Recognition of a DUF3828 domain by a nanobody, one substitution at a time

The target is a DUF3828 domain-containing protein from Buttiauxella, shown here as the chain that is modelled: MNIAKEKVQEFHVKYNEKEFDVIYDAILSKEFKESMNRDNGIPFMSNVYDIFGGYQNSELKKTNVITGFIGGEKIELFYYSNYKKYTVNELFVLKKENDSYKIIKVEYSNTQVRSGK
The binder is a nanobody, and its starting sequence is: QVQLQESGGGLVQSGGSLRLSCAASRNISEILYMGWYRQAPGNQRELVASILEDGRTNYVDSVKGRFTISRDIAENTVYLQMNSLNPEDTAVYYCKGFLFEGDILSPYWGKGTQVTVSS

A model of the two together, with the target as the first chain:
């Protein structure tokens, strides 16, 4: 659990440094990379930065540990996160890869009324 | 779901101008980010210009002063005005949008329009 939370903290630090290549190459899992190649993944993070601005802080709202006989253990971390220009819900899904946790999914969901703006 | 349709591509001589259009199936005031990208054969797709919900624009250095991104909310369309074109601008141009779809932030791409600049 603490190691998974530390990986998310590392993600947010590198995000603020705009080190998207470091995130993609060192923090994202092989599973993530198979679903979104480097040519799409790095610009995706850059676009998020353009939209949200810099990361400020977040509150961990929920944690799930999913164990199964297939695919191994997954950790889901749900954050309520403040960025300079946006407040969003963040879902990080992590899985152990070799000796470390890697992020297999990052998802941003809206906390505000979309039709009003 | 969200559909983006580019138009305005074609063949033009070096030094000429073209205006690309990207029509959206969703109200463009709901789109957080709109961008124009281009891809020449054998190359990666690269950003050309972008416009944010708040109207702020960004351009890659190679097109600054020559290209202008704009939007017309009444026409539900984003434009790329391309002036002083040269053969290096030859590419397929794609429109990209970013918005919350079903509460999840998601990107959408158009199908592209060909721009060919002859010398």
């Amino acid at each position: 659990m603490n190691i998974a939370k530390e990986k998310v903290q590392e993600f947010h630090v590198k995000y603020n440094e705009k080190e998207f290549d470091v995130i993609y190459d060192a923090i994202l899992s092989k599973e993530f990379k198979e679903s979104m190649n480097r040519d799409n993944g790095i610009p995706f993070m850059s676009n998020v930065y353009d939209i949200f601005g810099g990361y400020q802080n977040s509150e961990l709202k929920k944690t799930n540990v999913i164990t199964g006989f297939i695919g191994g253990e997954k950790i889901e971390l749900f954050y309520y996160s403040n960025y300079k220009k946006y407040t969003v819900n963040e879902l990080f899904v992590l899985k152990k890869e070799n000796d470390s946790y890697k992020i297999i999914k990052v998802e941003y969901s809206n906390t505000q009324v979309r039709s009003g703006k | 779901q969200v559909q983006l349709q580019e138009s305005g591509g074609g063949l033009v001589q070096s030094g000429g101008s073209l205006r690309l259009s990207c029509a959206a199936s969703r109200n463009i005031s709901e789109i957080l980010y709109m961008g124009w990208y281009r891809q020449a054969p054998g190359n990666q797709r690269e950003l050309v210009a972008s416009i944010l919900e708040d109207g702020r624009t960004n351009y890659v250095d190679s097109v600054k002063g020559r290209f202008t991104i704009s939007r017309d909310i009444a026409e539900n369309t984003v434009y790329l005005q391309m002036n002083s074109l040269n053969p290096e601008d030859t590419a397929v141009y794609y429109c990209k949008g970013f918005l919350f779809e079903g509460d999840i932030l998601s990107p959408y791409w158009g199908k592209g329009t060909q721009v060919t600049v002859s010398s």

Residues are numbered sequentially along each chain. Every structure and every ranking here is computed, not measured, so whether any of these designs binds is unknown.

The site on the target joins a helical stretch, with Phe44, Asn47, Asp50, Ile51 and Phe52, to strand residues Tyr86, Glu107, Tyr108 and Ser109, with Lys85 and Asn110 in nearby loops. It is a greasy, partly aromatic surface with polar and charged groups among and around it. In the starting model, the binder covers it with Leu32 and Tyr33 from CDR1, Leu52 from CDR2, and Phe98, Phe100, Ile104 and Leu105 from CDR3. Binder Tyr37 and Lys96 hydrogen-bond to target Asn47, and the backbones of Asp103 and Leu105 pair with those of target Asn110 and Tyr108. Binder Arg56 sits near target Lys85, a like charge. This starting design is the first incumbent.

The first design carries R56V and L105K. Arg56 is the residue facing the like charge of target Lys85, while Leu105 packs against target Phe52 and Tyr108. The pair ranks far worse, the incumbent stays, and the prediction no longer settles on a reliable placement for the binder. A lysine charge probably suits the greasy spot under position 105 poorly, but the two changes cannot be separated.

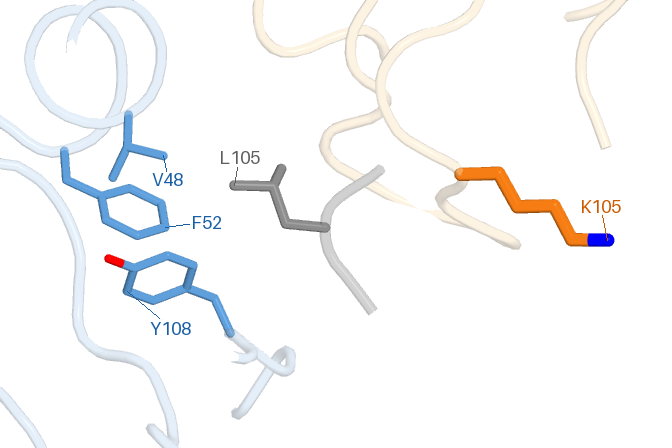
L105K, with the old side chain in gray, the new one in orange and target Val48, Phe52 and Tyr108 in blue, laid onto the earlier design's pose. Throughout, dashed lines are the polar contacts of just the one model drawn; the discussion ignores those that don't recur across predictions.

The next design has a single substitution, L32D. Leu32, in CDR1, packs on target Ile51 and Tyr86. The change ranks far worse than the incumbent, which is kept, and the docked arrangement is no longer predicted with confidence. Aspartate likely fails because it brings a charge to a place where leucine offers a greasy surface.

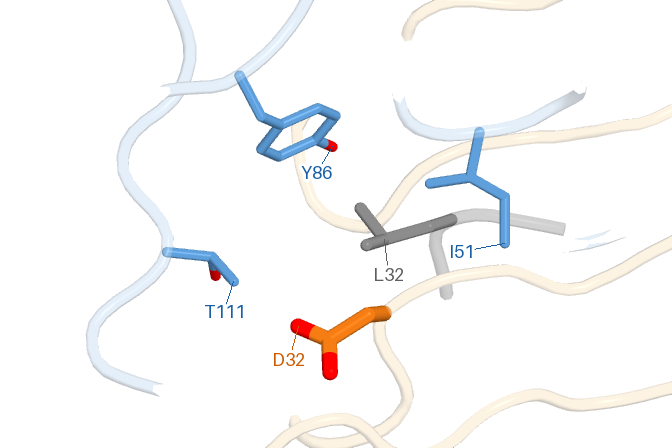
L32D, shown with target Ile51, Tyr86 and Thr111.

L105Y returns to the CDR3 leucine that rests on target Phe52 and Tyr108, this time with an aromatic replacement and no other change. It too ranks far worse, so the incumbent holds, and the model offers no trustworthy interface. Tyrosine is bulkier than leucine and carries a polar hydroxyl; either could be the problem.

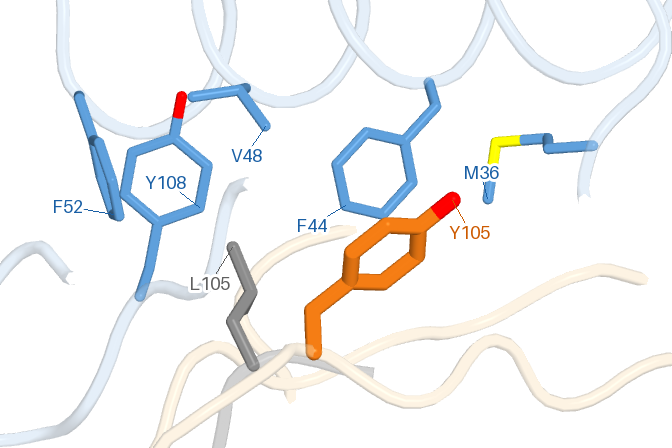
L105Y, laid onto the earlier design's pose, with target Met36, Phe44, Val48, Phe52 and Tyr108.

F98R and F100V come together. In the incumbent, Phe98 packs on target Phe44, Asn47 and Ile51, and Phe100 on Phe52, Tyr86, Ser109 and Asn110. The design ranks far worse and is set aside, with the binder's position left uncertain. One substitution introduces a charge and the other removes an aromatic ring, both plausible losses on this surface, but their shares are unknown.

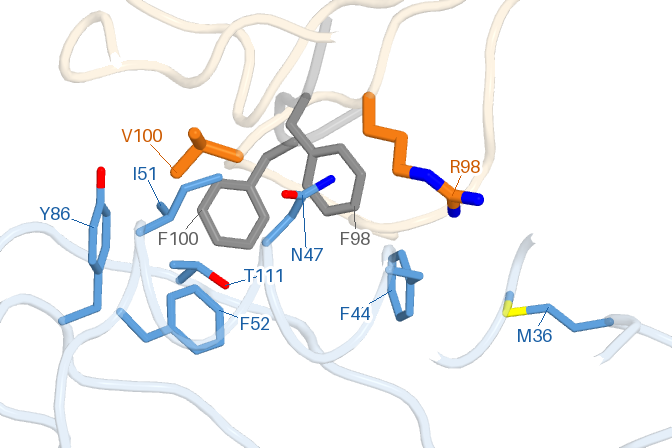
F98R and F100V, shown with target Met36, Phe44, Asn47, Ile51, Phe52, Tyr86 and Thr111.

Another design combines L32I, F100Q and L105E, altering three residues that all pack on the target: Leu32 on Ile51 and Tyr86, Phe100 on the Phe52 to Asn110 region, and Leu105 on Phe52 and Tyr108. It ranks far worse; the incumbent remains, and no dependable complex is predicted. Two greasy side chains become polar or charged, the likelier source of trouble, though the design does not clear isoleucine at position 32.

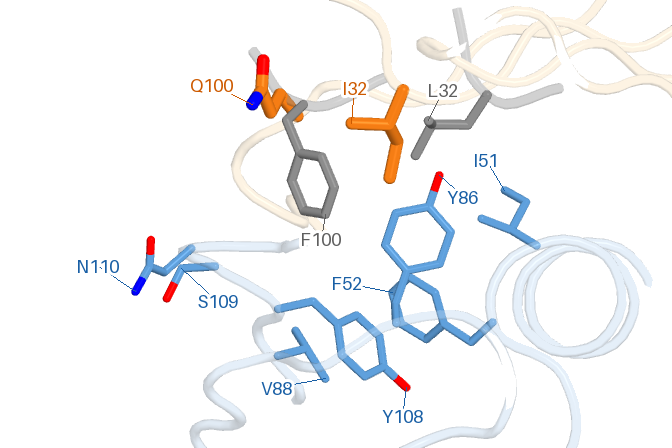
L32I and F100Q, shown with target Ile51, Phe52, Tyr86, Val88, Tyr108, Ser109 and Asn110.

L32R is joined by E53Q and D54A in CDR2. Leu32 has its packing on target Ile51 and Tyr86, whereas Glu53 and Asp54 only graze target Tyr86 and Lys85. This design ranks far worse, leaving the incumbent in place and the binder without a clear docking. Arginine brings a charge to Leu32's greasy contact, which may weigh more than the two lightly engaged positions.

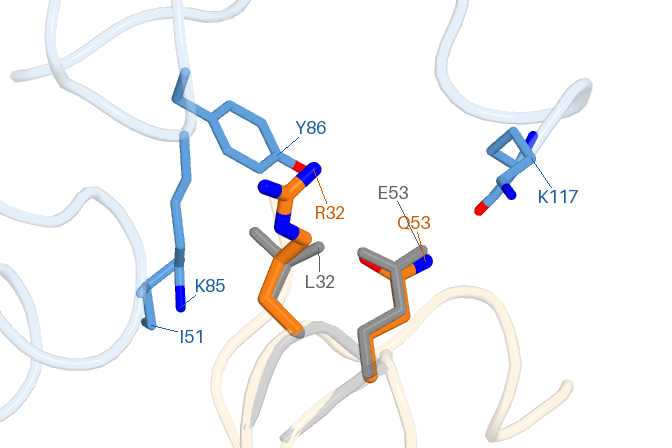
L32R and E53Q, laid onto the earlier design's pose, with target Ile51, Lys85, Tyr86 and Lys117.

G102W changes a CDR3 glycine that has no steady contact with the target. Alone, it ranks far worse, and the incumbent is retained. Confidence in the docked pose is lost. Since glycine touches nothing to begin with, no lost contact explains this; the sheer size of tryptophan may disturb the loop or crowd the interface.

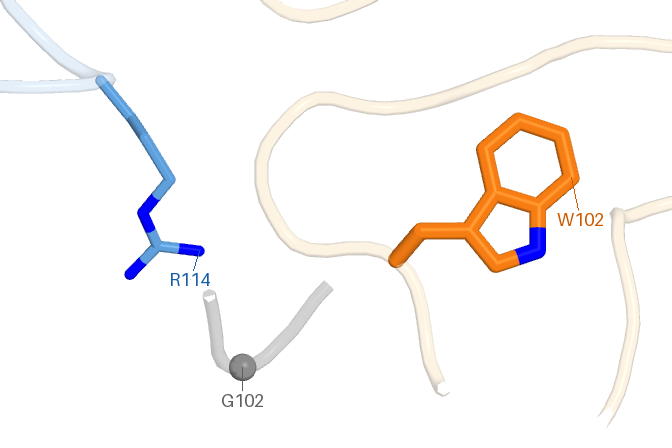
G102W, laid onto the earlier design's pose, with target Arg114.

L105A trims the leucine that packs on target Phe52 and Tyr108, with nothing else altered. It ranks far worse than the incumbent, which carries on, and the predicted interface is again unreliable. Alanine is nonpolar but small, so the probable cost is lost greasy surface.

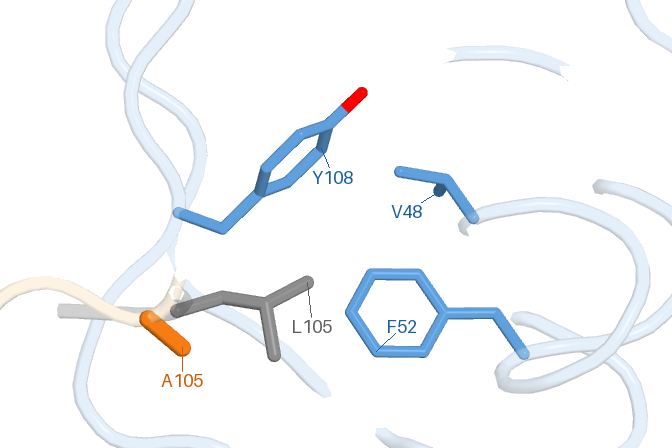
L105A, shown with target Val48, Phe52 and Tyr108.

The next design bears L32E, G102L and D103Y. Leu32 packs on target Ile51 and Tyr86, Gly102 makes no steady contact, and Asp103 shares a backbone-to-backbone hydrogen bond with target Asn110. The trio ranks far worse, is not carried forward, and yields no convincing pose. A charge at position 32 is a likely contributor, but nothing here isolates it from the two bulkier CDR3 residues.

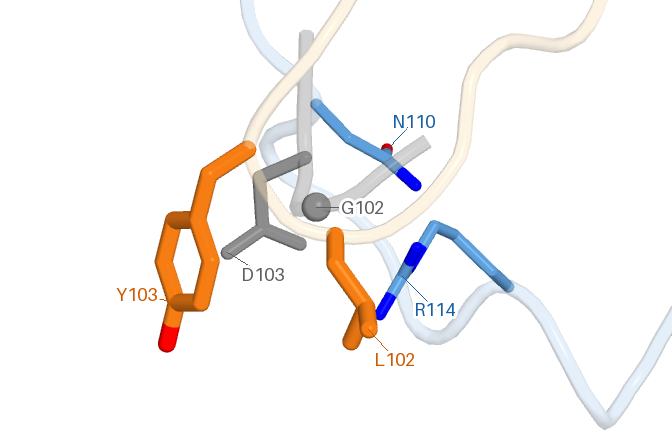
G102L and D103Y, laid onto the earlier design's pose, with target Asn110 and Arg114.

N58K and F100W form the following design. Asn58, in CDR2, has no steady target contact, while Phe100 packs on target Phe52, Tyr86, Ser109 and Asn110. The pair ranks better and becomes the incumbent. Lys58 now forms a modelled salt bridge with target Asp50, and Trp100 keeps its packing on Tyr86, Ser109 and Asn110 but not on Phe52. Nearby, binder Tyr33 gains packing on Asp50, Tyr37 on Pro43, and Gln39 a hydrogen bond to Asp39, while Leu32 loses Tyr86. The paired opposite charges probably help, though the gain belongs to both substitutions jointly.

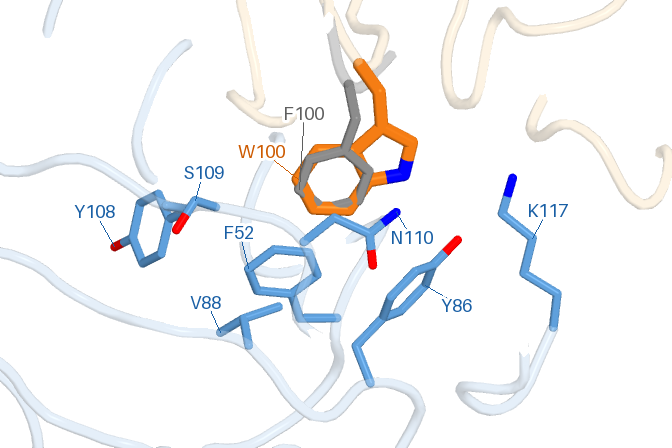
F100W, shown with target Phe52, Tyr86, Val88, Tyr108, Ser109, Asn110 and Lys117.

On this new incumbent, a design introduces L32Y, D54L and F98V. Leu32 now packs on target Ile51 alone, Asp54 has no steady contact, and Phe98 packs on target Phe44, Asn47, Val48 and Ile51. It ranks far worse, so the incumbent is unchanged, and the complex is poorly defined. Valine offers less greasy surface than phenylalanine, a possible factor among three.

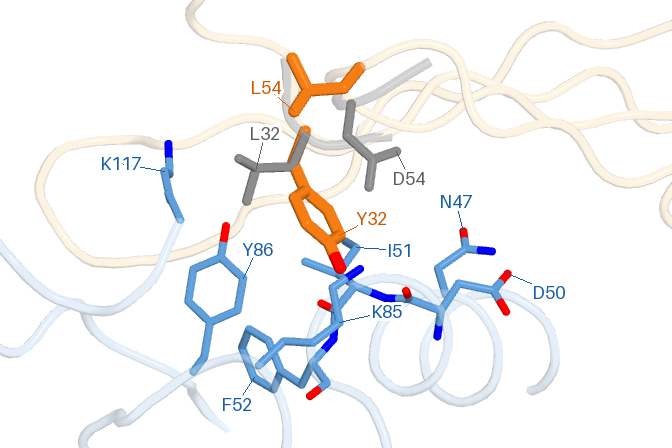
L32Y and D54L, laid onto the earlier design's pose, with target Asn47, Asp50, Ile51, Phe52, Lys85, Tyr86 and Lys117.

F98I and W100T are combined next. Phe98 has the four-residue contact just described, and Trp100 packs on target Tyr86, Ser109 and Asn110. The design ranks level with the incumbent, which is kept. Ile98 still packs on Phe44, Asn47 and Ile51, but Thr100 merely grazes Thr111, and the contacts that Tyr33, Tyr37 and Gln39 had gained disappear. The contacts alone would suggest a loss, so they do not explain the even result.

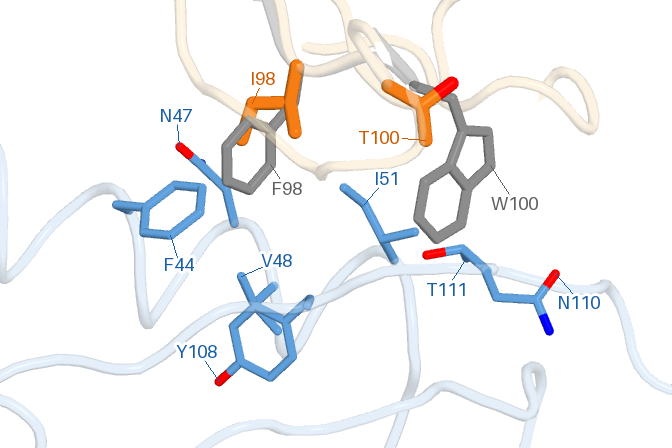
F98I and W100T, shown with target Phe44, Asn47, Val48, Ile51, Tyr108, Asn110 and Thr111.

L52I and D103R follow. Leu52, in CDR2, packs on target Asp50, and Asp103 keeps its backbone pairing with target Asn110. The design ranks far worse and leaves the incumbent standing. Yet Arg103 retains that pairing, packs on Asn110 and adds a side-chain hydrogen bond to its backbone, while binder Glu53 bonds to Tyr86 and Asp54 forms a salt bridge with Lys85. On the debit side, Ile52 has only slight contact with Asp50 and Lys85, Gln39 loses its bond to Asp39, and binder Trp109 loses its packing on Asn40 and Pro43. This tally does not account for so large a drop.

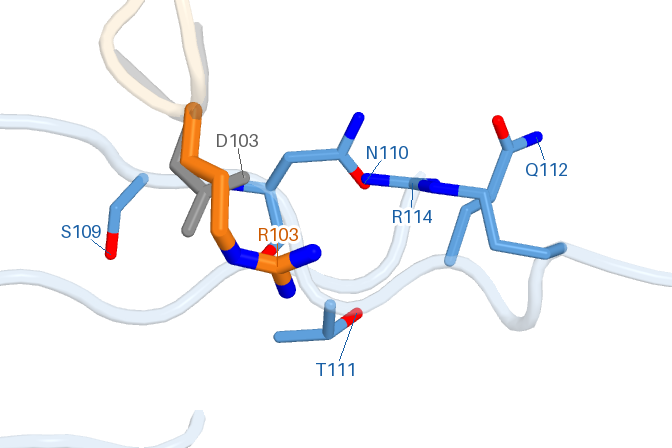
D103R, shown with target Ser109, Asn110, Thr111, Gln112 and Arg114.

F98I now appears alone, with Trp100 intact. Phe98 packs on target Phe44, Asn47, Val48 and Ile51. The substitution ranks better, and its design is the new incumbent. Ile98 holds Phe44, Asn47 and Ile51 but drops Val48; binder Asp103 gains packing on Asn110, while the extra contacts of Tyr33, Tyr37 and Gln39 are lost. Isoleucine remains greasy at this spot, but the contact changes do not clearly explain the gain.

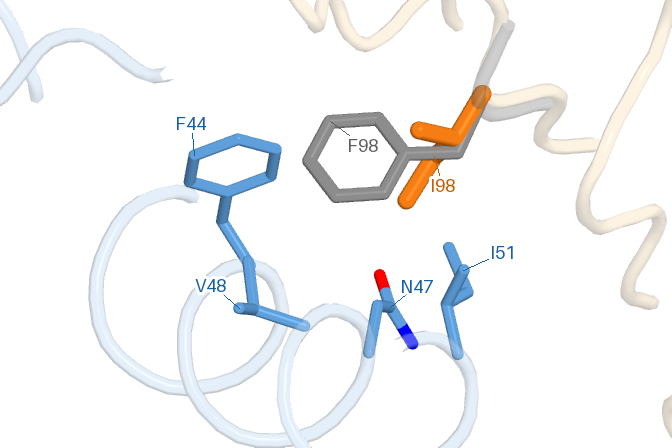
F98I, shown with target Phe44, Asn47, Val48 and Ile51.

L32F, E53I and D103I arrive together. Leu32 packs on target Ile51, Glu53 grazes target Tyr86, and Asp103 both pairs with and packs on target Asn110. The design ranks far worse, the incumbent continues, and the binder's placement becomes doubtful. Trading two acids for greasy side chains may suit this polar margin badly, but the cause remains shared.

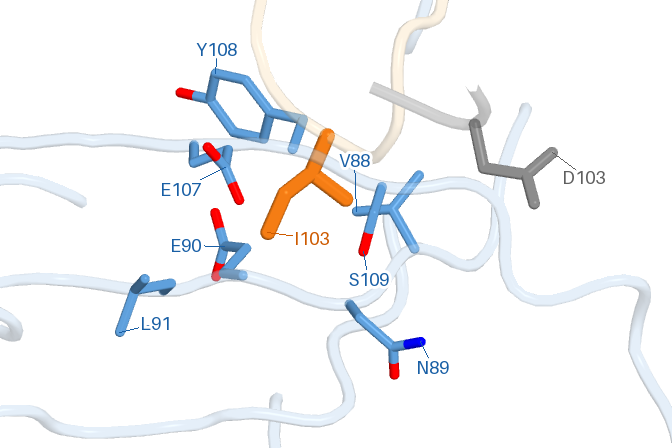
D103I, laid onto the earlier design's pose, with target Val88, Asn89, Glu90, Leu91, Glu107, Tyr108 and Ser109.

I31Y, Y33W and S106K make up another design. Ile31 and Ser106 have no steady target contact; Tyr33 packs on target Asn47 and Ile51 and hydrogen-bonds to Asn47. The trio ranks better and takes over as the incumbent. Trp33 keeps the packing and exchanges the Asn47 bond for one to Asp50. Tyr31 and Lys106 still lack steady contact, while binder Tyr37 packs on Pro43 and Leu52 on Ile51. Tryptophan's broad aromatic surface and polar ring NH plausibly suit this mixed patch, but the credit is shared.

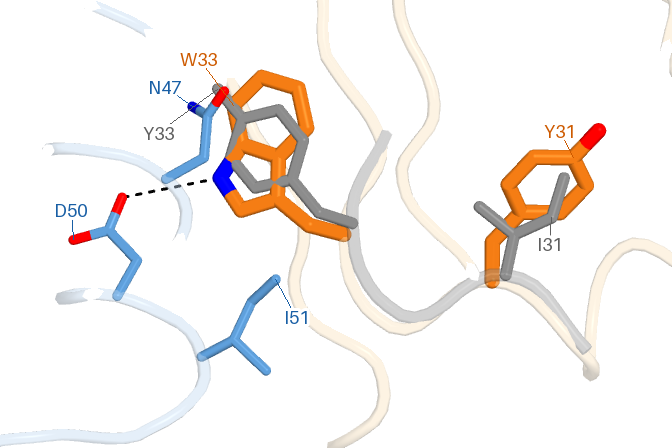
I31Y and Y33W, shown with target Asn47, Asp50 and Ile51.

L32Y, D103G and P107S are then placed on that incumbent. Leu32 packs on target Ile51 and Tyr86, Asp103 pairs with and packs on target Asn110, and Pro107 packs on target Phe44. The design ranks far worse and is dropped, its interface no longer confidently predicted. Each replacement alters a residue in contact; serine, for one, is more polar than proline, but no single culprit can be named.

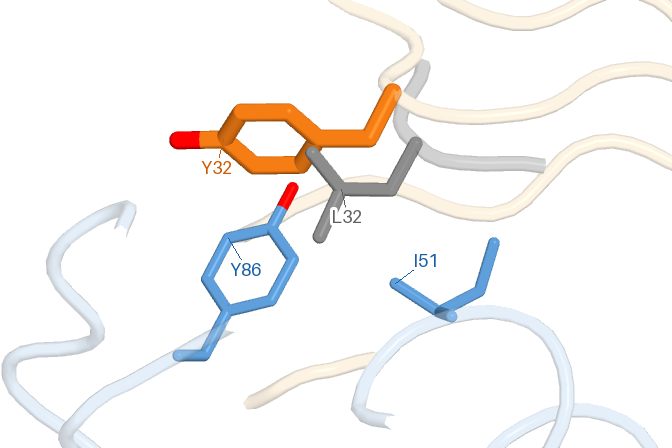
L32Y, shown with target Ile51 and Tyr86.

The best design overall is therefore the one carrying I31Y, Y33W, N58K, F98I, F100W and S106K. It ranks far better than the start, and its predicted interface is confident. Its sequence is: QVQLQESGGGLVQSGGSLRLSCAASRNISEYLWMGWYRQAPGNQRELVASILEDGRTKYVDSVKGRFTISRDIAENTVYLQMNSLNPEDTAVYYCKGILWEGDILKPYWGKGTQVTVSS

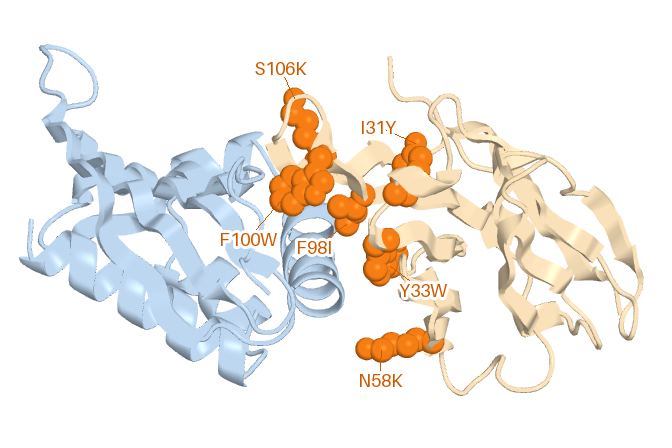
The whole final complex, with the target in pale blue, the binder in pale orange and the side chains that differ from the start as orange spheres.

For this target, the predictions favor a greasy core with well-placed polar partners. Position 105 wants leucine: alanine and tyrosine each fail alone, and lysine and glutamate fail in company. Position 32 also favors leucine; aspartate fails alone, while the other replacements, including isoleucine, phenylalanine and tyrosine, fail only within combinations. At position 98, isoleucine ranks above phenylalanine in a direct comparison. With Ile98 present, Trp100 ranks above Thr100, although its advantage over phenylalanine is seen only alongside N58K.

Around that core, Lys58 and Trp33 both engage target Asp50, a promising but unisolated pattern. Asp103 is best kept, since all four replacements fall in far worse designs, though never alone. Gly102 is also best left small: tryptophan there fails alone. Leu52 and Pro107 make useful-looking contacts, but each is tested only once, in company. Arg56 remains near Lys85, and whether relieving that like charge would help is still open. Above all, the predictions advise against placing charge on the greasy patch, and against assuming that a residue without target contacts can be changed freely.